# A nanobody against a recombinase

The target was a recombinase from an unclassified Candidatus Absconditabacteria, possibly a single domain of it.

Target sequence: MKKKKTAGPTRSKLVQKLDQVFSVYIRLLVADKDGYITCPLCGARVHWTKAHNMHFITRSVYKYRRDEKNCHAGCVKCNVILHGNYIVYTRRMQRKYGEILVDEMINDRQIMKIATSSLQEMIDHYQSMVDELKRTKGL

Starting nanobody, numbered sequentially along the chain: QVQLQESGGGLVQAGGSLRLSCAASGSISIFHKMGWYRQAPGKQREFVAISLDGGTIYAGSVKGRFTISRDNAKNTVYLQMNSLEPEDTAVYYCNVLHNQKFYWGQGTQVTVSA

This is the structural model for those sequences.
Amino acid sequence: MKKKKTAGPTRSKLVQKLDQVFSVYIRLLVADKDGYITCPLCGARVHWTKAHNMHFITRSVYKYRRDEKNCHAGCVKCNVILHGNYIVYTRRMQRKYGEILVDEMINDRQIMKIATSSLQEMIDHYQSMVDELKRTKGL
Amino acid sequence: QVQLQESGGGLVQAGGSLRLSCAASGSISIFHKMGWYRQAPGKQREFVAISLDGGTIYAGSVKGRFTISRDNAKNTVYLQMNSLEPEDTAVYYCNVLHNQKFYWGQGTQVTVSA
């Protein structure tokens, strides 16, 4: 027996959708006109569709999960095979943002609560950015 | 809390120019992303331009005609709109995305007559 439609998506489905569109945004933002990113850890040139959204501070820390300073387009070798390549990643973060910011991020214990309505607004925002980045870069 | 106030809207003939301003209640240098959206009657709110660290992003429909800029000394974000077309008629909203929350201004009406 077919069930009736239910109300809008659950919070967990909104988080999943936001993470997906945010990952695409991060990769497209740094893609060149041919669609390639350069991994900031090893220098490998990777097509954005095969690139990963790498997190310096792990995704389980919601404060940083969608922080654009914490997220970088990188290759599968650094992100998966080398488990984030964190020795190199830490050095790159320190060079780009300074040791003070990096220490603050590593030691931050704050819990950030995000309203469900904010999740939908962010989804719409990042989807708009993705659409325009694709159009502008011809991807 | 972030408070935003738009100004500079009005009525202009096609081909004309307007400059929108968005004053913030604090230093704008701390905001990674500030931008402009617009909403025409009966349409969804749509992206126009965003200023972020390391660059700008424009909607295809306004690229080459609109320019976003910041003046940190005045805590103000601008949208210079040139070569206006009737299709640019909308309420224009300034926004900030800060700490995973959107802050919006009240909006300013822009009307472009043929």

Every structure and every verdict on binding that follows was predicted by computation, and none was measured.

## The CDR2 loop

The first design carried two mutations in the nanobody's CDR2, L52T and G55A, and computed binding went up. The leucine at position 52 had rested against the target's L29. The threonine instead made a hydrogen bond to the target's E68, a natural pairing of a hydroxyl with a carboxylate. Nearby, the nanobody's I57 took over the contact with L29, and its D53 began to pack against and hydrogen-bond with the target's Y97.

Position 55 had no lasting contact as either glycine or alanine. That made the threonine the likelier source of the gain, although alanine could have helped by stiffening the loop. Both mutations were kept, and this design became the parent sequence, the best so far and the one on which further mutations were made.

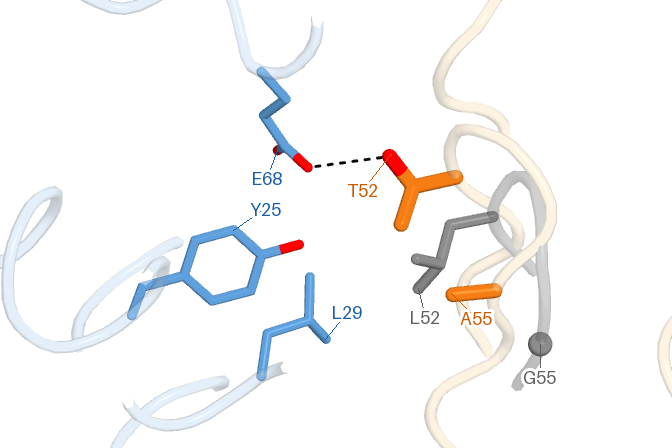
L52T and G55A near the target's Y25, L29 and E68, with old side chains in gray, new ones in orange and target residues in blue. Throughout, dashed lines are the polar contacts of just the one model drawn; the text counts only contacts that most of the models share.

## CDR3, CDR2 and the helix around target H125

Next came L97F and F102M, both in CDR3, and the pair was predicted to be damaging. The nanobody's F102 had lain across E121, M122 and H125 on a target helix. Methionine still reached E121 and H125 but lost M122, perhaps because a flexible chain covered that surface less well than a flat ring. At position 97, the leucine had only grazed the target's Y126, whereas phenylalanine packed against H125. The nanobody's T52 also lost its hydrogen bond to E68. The blame could not be divided between the mutations, and neither was kept.

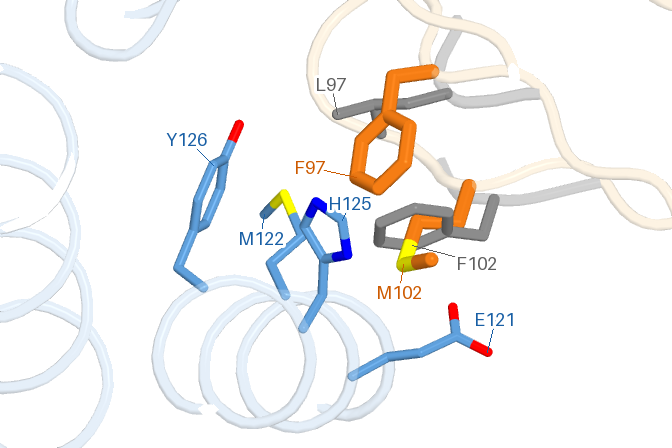
F102M and L97F beside the target's E121, M122, H125 and Y126.

With F102Y alone, computed binding went down sharply. The prediction no longer settled on a reliable complex, so there were no new contacts to read. Tyrosine differs from phenylalanine only by a hydroxyl group. A reasonable inference was that the site formed by the target's E121, M122 and H125 had no room for that group, or buried it without a good partner. The parent sequence kept its phenylalanine.

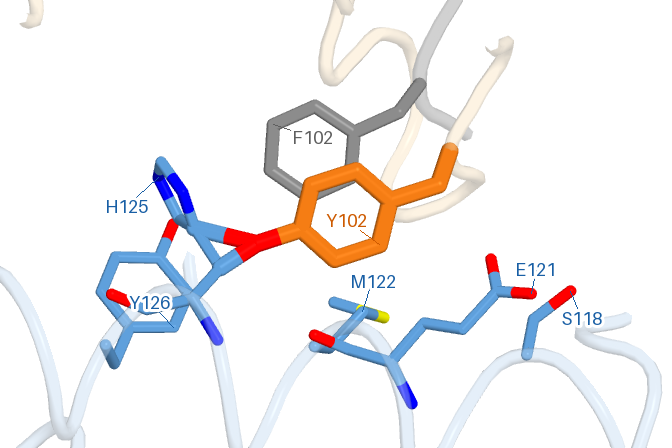
F102Y with the target's S118, E121, M122, H125 and Y126.

A59V in CDR2, together with K101Y in CDR3, was predicted to be tolerated, with about the same result as the parent sequence. Both positions lay at the margin of the interface. The alanine had brushed the target's E132 and R135, and the valine brushed only E132. Lysine and tyrosine at position 101 each made only glancing contact with the target's S118. These side chains probably buried too little surface for the swaps to matter, and they were not carried forward.

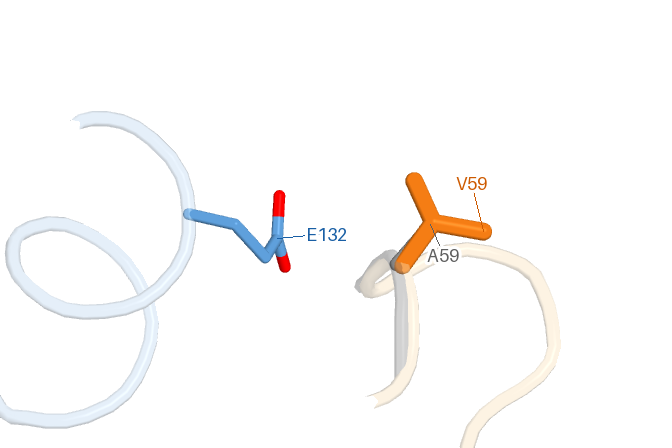
A59V next to the target's E132.

The following design combined T52N with F102N, and computed binding fell steeply. No dependable binding arrangement emerged. Asparagine can form hydrogen bonds, but its reach and geometry differ from those of the threonine that had bonded to the target's E68. At position 102, a small polar amide replaced the ring that had covered the target's E121, M122 and H125. Given that position's sensitivity, losing the ring was a plausible cause, though T52N may have contributed. The design was set aside.

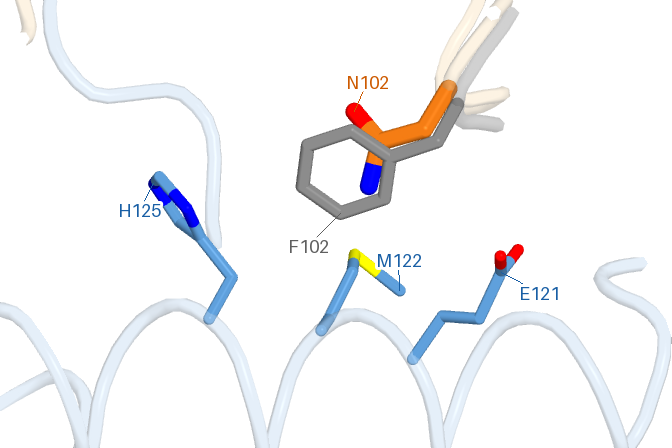
F102N, with the variant laid onto the earlier design's pose, beside the target's E121, M122 and H125.

## Positions 52 to 58 and the neighboring CDR3

T52K and Y58F, both in CDR2, were predicted to be damaging. A lysine near the target's E68 might seem an obvious route to a salt bridge, yet it merely packed against the glutamate, and the threonine's hydrogen bond was gone. The nanobody's D53 lost its hold on the target's Y97, and its I50 left H125, while its F31 gained contact with Y97. The long lysine may have unsettled the loop. Position 58 stayed peripheral, skimming the target's E132 as tyrosine, and E132 and T136 as phenylalanine. The parent sequence was unchanged.

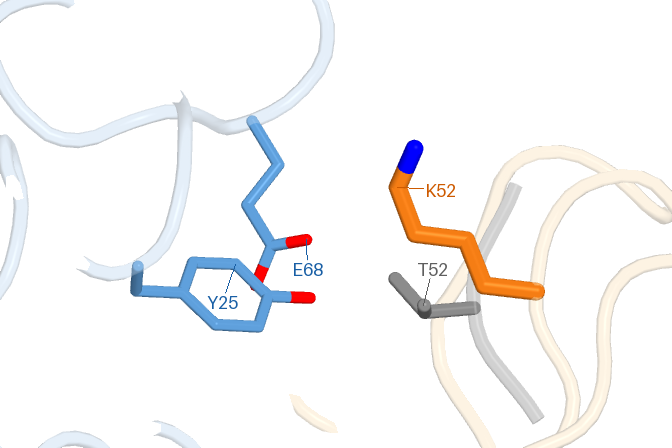
T52K near the target's Y25 and E68.

Y58F appeared again, now with L97I in CDR3, and computed binding went down. The phenylalanine lightly touched the target's E132 and R135. The isoleucine packed against the target's H125, where leucine had only grazed Y126. The contacts offered no clear reason for the decline. Both designs containing Y58F had lost ground, but so had both that brought position 97 against H125, so either mutation could have been responsible. Neither was retained.

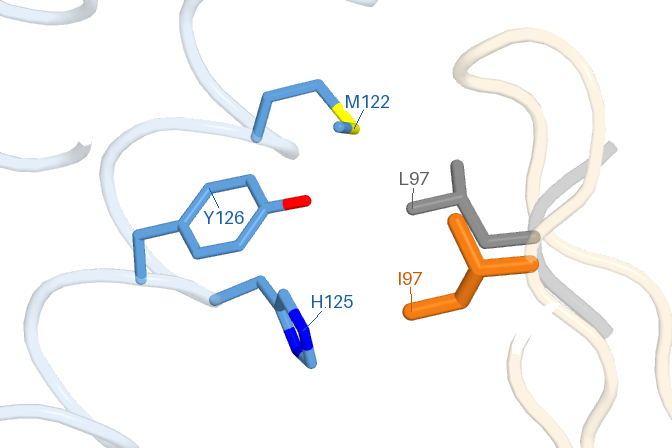
L97I among the target's M122, H125 and Y126.

Pairing I57V in CDR2 with L97G in CDR3 was predicted to be severely damaging, and left no trustworthy model of the complex. The nanobody's I57 had bridged the target's L29 and M129, a hydrophobic patch that valine, one carbon shorter, might have filled less well. Glycine removed the side chain at position 97 altogether and made the backbone more flexible. Since the leucine had hardly met the target, any harm from its loss may have come through the shape of CDR3. Both mutations were discarded.

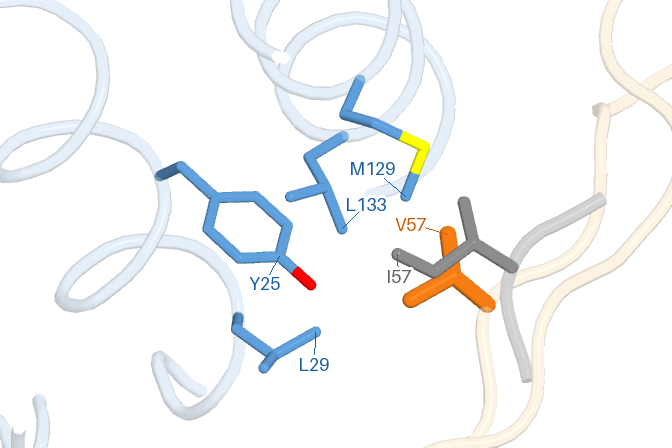
I57V facing the target's Y25, L29, M129 and L133.

The next design introduced two aromatic residues, I57W in CDR2 and N99F in CDR3, and computed binding dropped a long way. Here too the nanobody could not be placed with confidence. Tryptophan may have been too bulky for the space that isoleucine had occupied against the target's L29 and M129. Phenylalanine could in principle have suited the target's M112, the loop residue that N99 had packed on, but it too was much larger than what it replaced. Crowding at either site was possible, and the parent sequence stood.

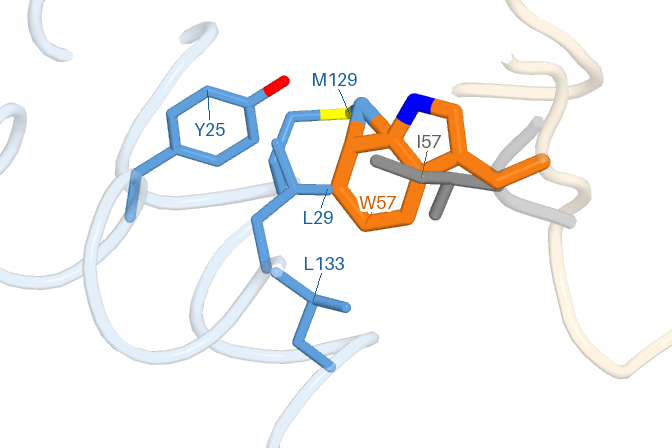
I57W alongside the target's Y25, L29, M129 and L133.

## CDR1 position 33 and the CDR3 loop

K33L in CDR1 and I50L in CDR2 left computed binding essentially level. The lysine had been well connected, with hydrogen bonds to the target's Y25 and H125, a salt bridge to E68, and packing against E68 and H125. Leucine kept only the packing on H125. At position 50, leucine covered the target's H125 and M129 just as isoleucine had. Elsewhere, the nanobody's T52 gained packing against E68, and its D53 lost packing against Y97.

Burying a charge costs it its surrounding water, so the lysine's polar bonds may have brought little net benefit. I50L could also have offset a loss. With no gain to show, the pair was not adopted.

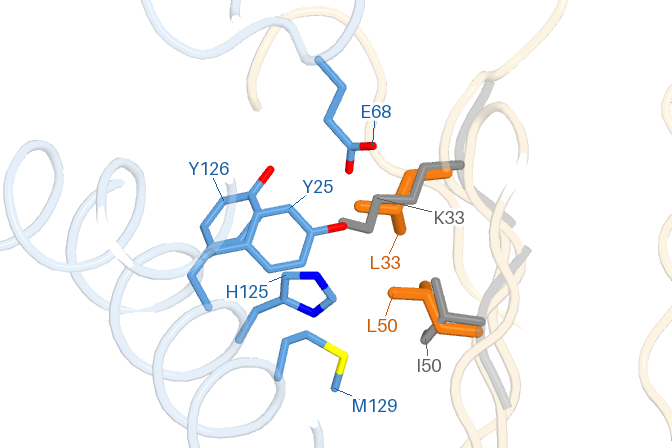
K33L and I50L with the target's Y25, E68, H125, Y126 and M129.

When K33R was combined with F102Y, computed binding went down heavily, and no credible complex was predicted. Arginine preserved the positive charge that had paired with the target's E68, though on a larger group. However, F102Y had already caused a similar collapse by itself, in place of the phenylalanine that covered the target's E121, M122 and H125. The design therefore said little about arginine, and it was dropped.

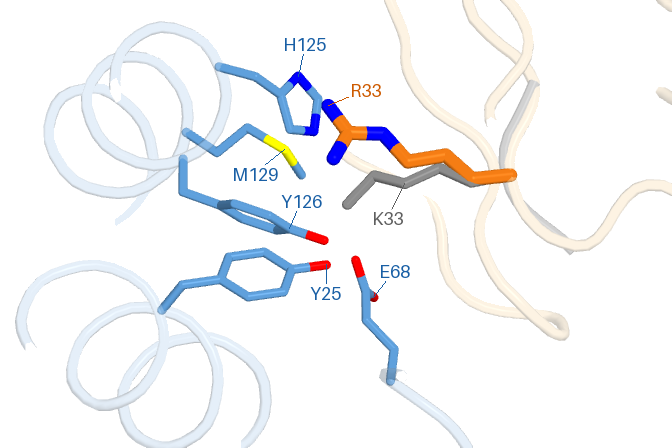
K33R, with the variant laid onto the earlier design's pose, near the target's Y25, E68, H125, Y126 and M129.

The single CDR3 mutation K101N was predicted to be damaging. Asparagine, like lysine, scarcely reached the target's S118, and the only new contact was between the nanobody's F31 and the target's K69. The contacts did not explain the result. Loss of charge alone seemed unlikely, because uncharged tyrosine had been tolerated here alongside A59V. An effect on loop conformation was possible, and the lysine stayed.

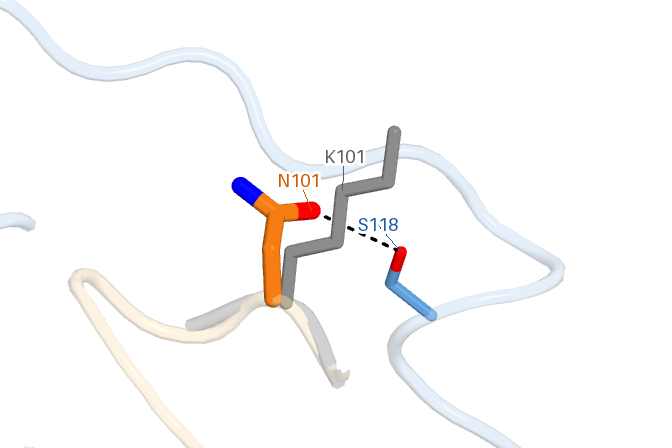
K101N beside the target's S118.

One position earlier, Q100N was predicted to be advantageous. The glutamine had hydrogen-bonded to the backbone of the target's Y62 and K63 while packing against M112, I114 and M122. Asparagine, the same amide on a shorter stem, kept that packing and the bond to K63 but gave up the bond to Y62. The gain thus came without any added contact. The shorter side chain may have fitted with less strain, or had less freedom to lose on binding. Q100N joined L52T and G55A in the parent sequence.

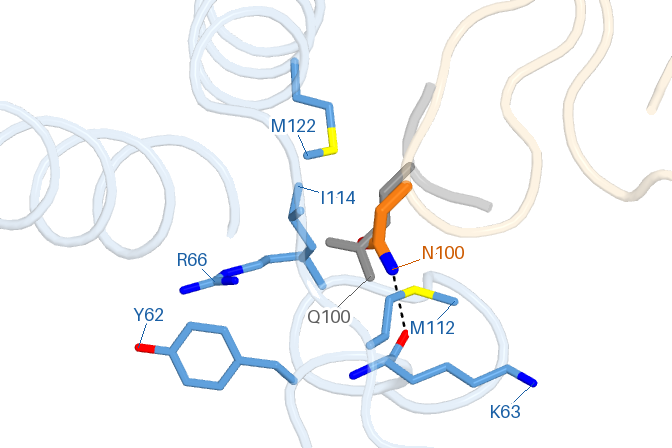
Q100N among the target's Y62, K63, R66, M112, I114 and M122.

## The edge around target K96 and Y97

With D53V in CDR2 and N99S in CDR3, computed binding went down. In the updated parent sequence, D53 had formed a salt bridge with the target's K96, as well as hydrogen-bonding and packing with Y97. Valine packed against the target's K69 and Y97 but could make neither polar bond. Serine at position 99 still touched the target's M112, as asparagine had. The nanobody's K33 also lost packing against E68, and its L97 against Y126. Removal of the aspartate was the more evident explanation, though it was not tested alone, and both mutations were rejected.

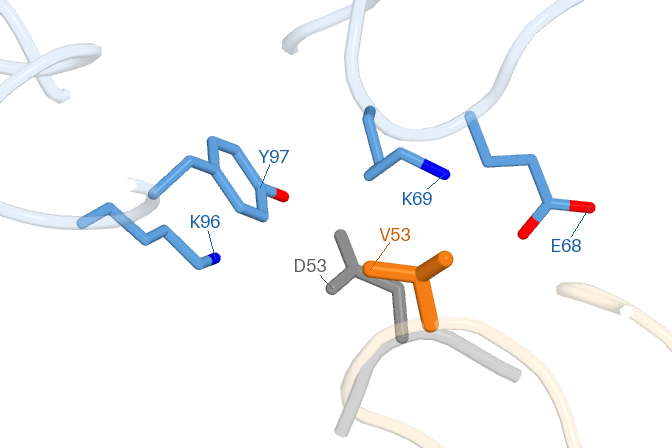
D53V near the target's E68, K69, K96 and Y97.

Two adjacent CDR1 mutations, F31W and H32E, sent computed binding up. The phenylalanine had made no consistent contact, whereas the larger tryptophan packed against the target's Y97 and L101, an aromatic and aliphatic surface well suited to an indole ring. The histidine had rested on the target's K69, but the glutamate found no stable partner. Packing of the nanobody's K33 against E68, and of its L97 against Y126, was lost here too, so those losses did not rule out a gain.

The tryptophan's new contacts were the likelier benefit, although the glutamate's charge might have helped near the target's lysines. Both mutations were kept.

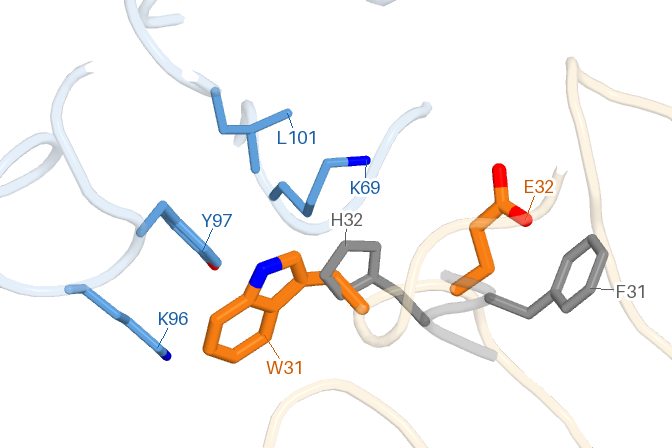
F31W and H32E, with the old binder laid onto the new pose, near the target's K69, K96, Y97 and L101.

## The whole interface

That design was the best overall, carrying F31W, H32E, L52T, G55A and Q100N. Its computed binding was far above that of the starting nanobody, and its interface was predicted with confidence.

Final sequence: QVQLQESGGGLVQAGGSLRLSCAASGSISIWEKMGWYRQAPGKQREFVAISTDGATIYAGSVKGRFTISRDNAKNTVYLQMNSLEPEDTAVYYCNVLHNNKFYWGQGTQVTVSA

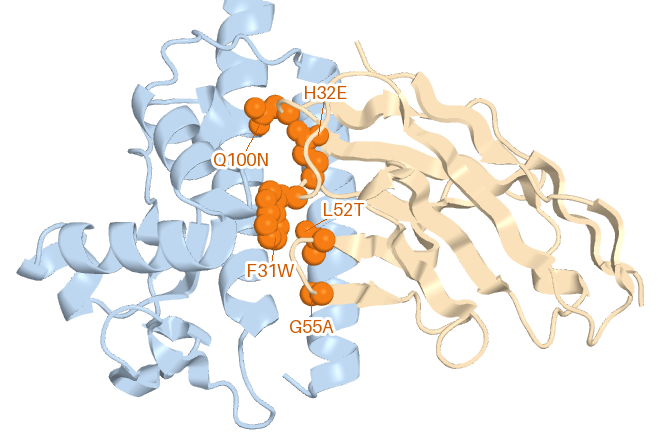
The whole final complex, with the target in pale blue, the nanobody in pale orange and the side chains that differ from the start as orange spheres.

The predictions favored a binder that covered the target helix running from E121 to E132. Phenylalanine at nanobody position 102, lying over E121, M122 and H125, was the clearest preference. Isoleucine at 57 against L29 and M129, and isoleucine or leucine at 50 against H125 and M129, supplied further hydrophobic packing. The framework took part too, with F47 on the target's S128, M129 and E132, and with Y37 and W104 hydrogen-bonded to H125 and E121 respectively, though these were never varied.

Around that core, the models favored short polar side chains on the nanobody: threonine at 52 for the target's E68, aspartate at 53 for K96 and Y97, and asparagine at 100 for the K63 backbone. A large aromatic residue at 31 appeared to suit the target's Y97 and L101. The nanobody's K33 made a salt bridge with E68, but leucine was tolerated there in company with I50L.

The predictions argued most directly against tyrosine at nanobody position 102 and asparagine at 101. With less certainty, because the mutations came in pairs, they also disfavored other replacements for F102, resizing I57, replacing L97, removing the hydroxyl of Y58, lengthening T52 and making D53 hydrophobic.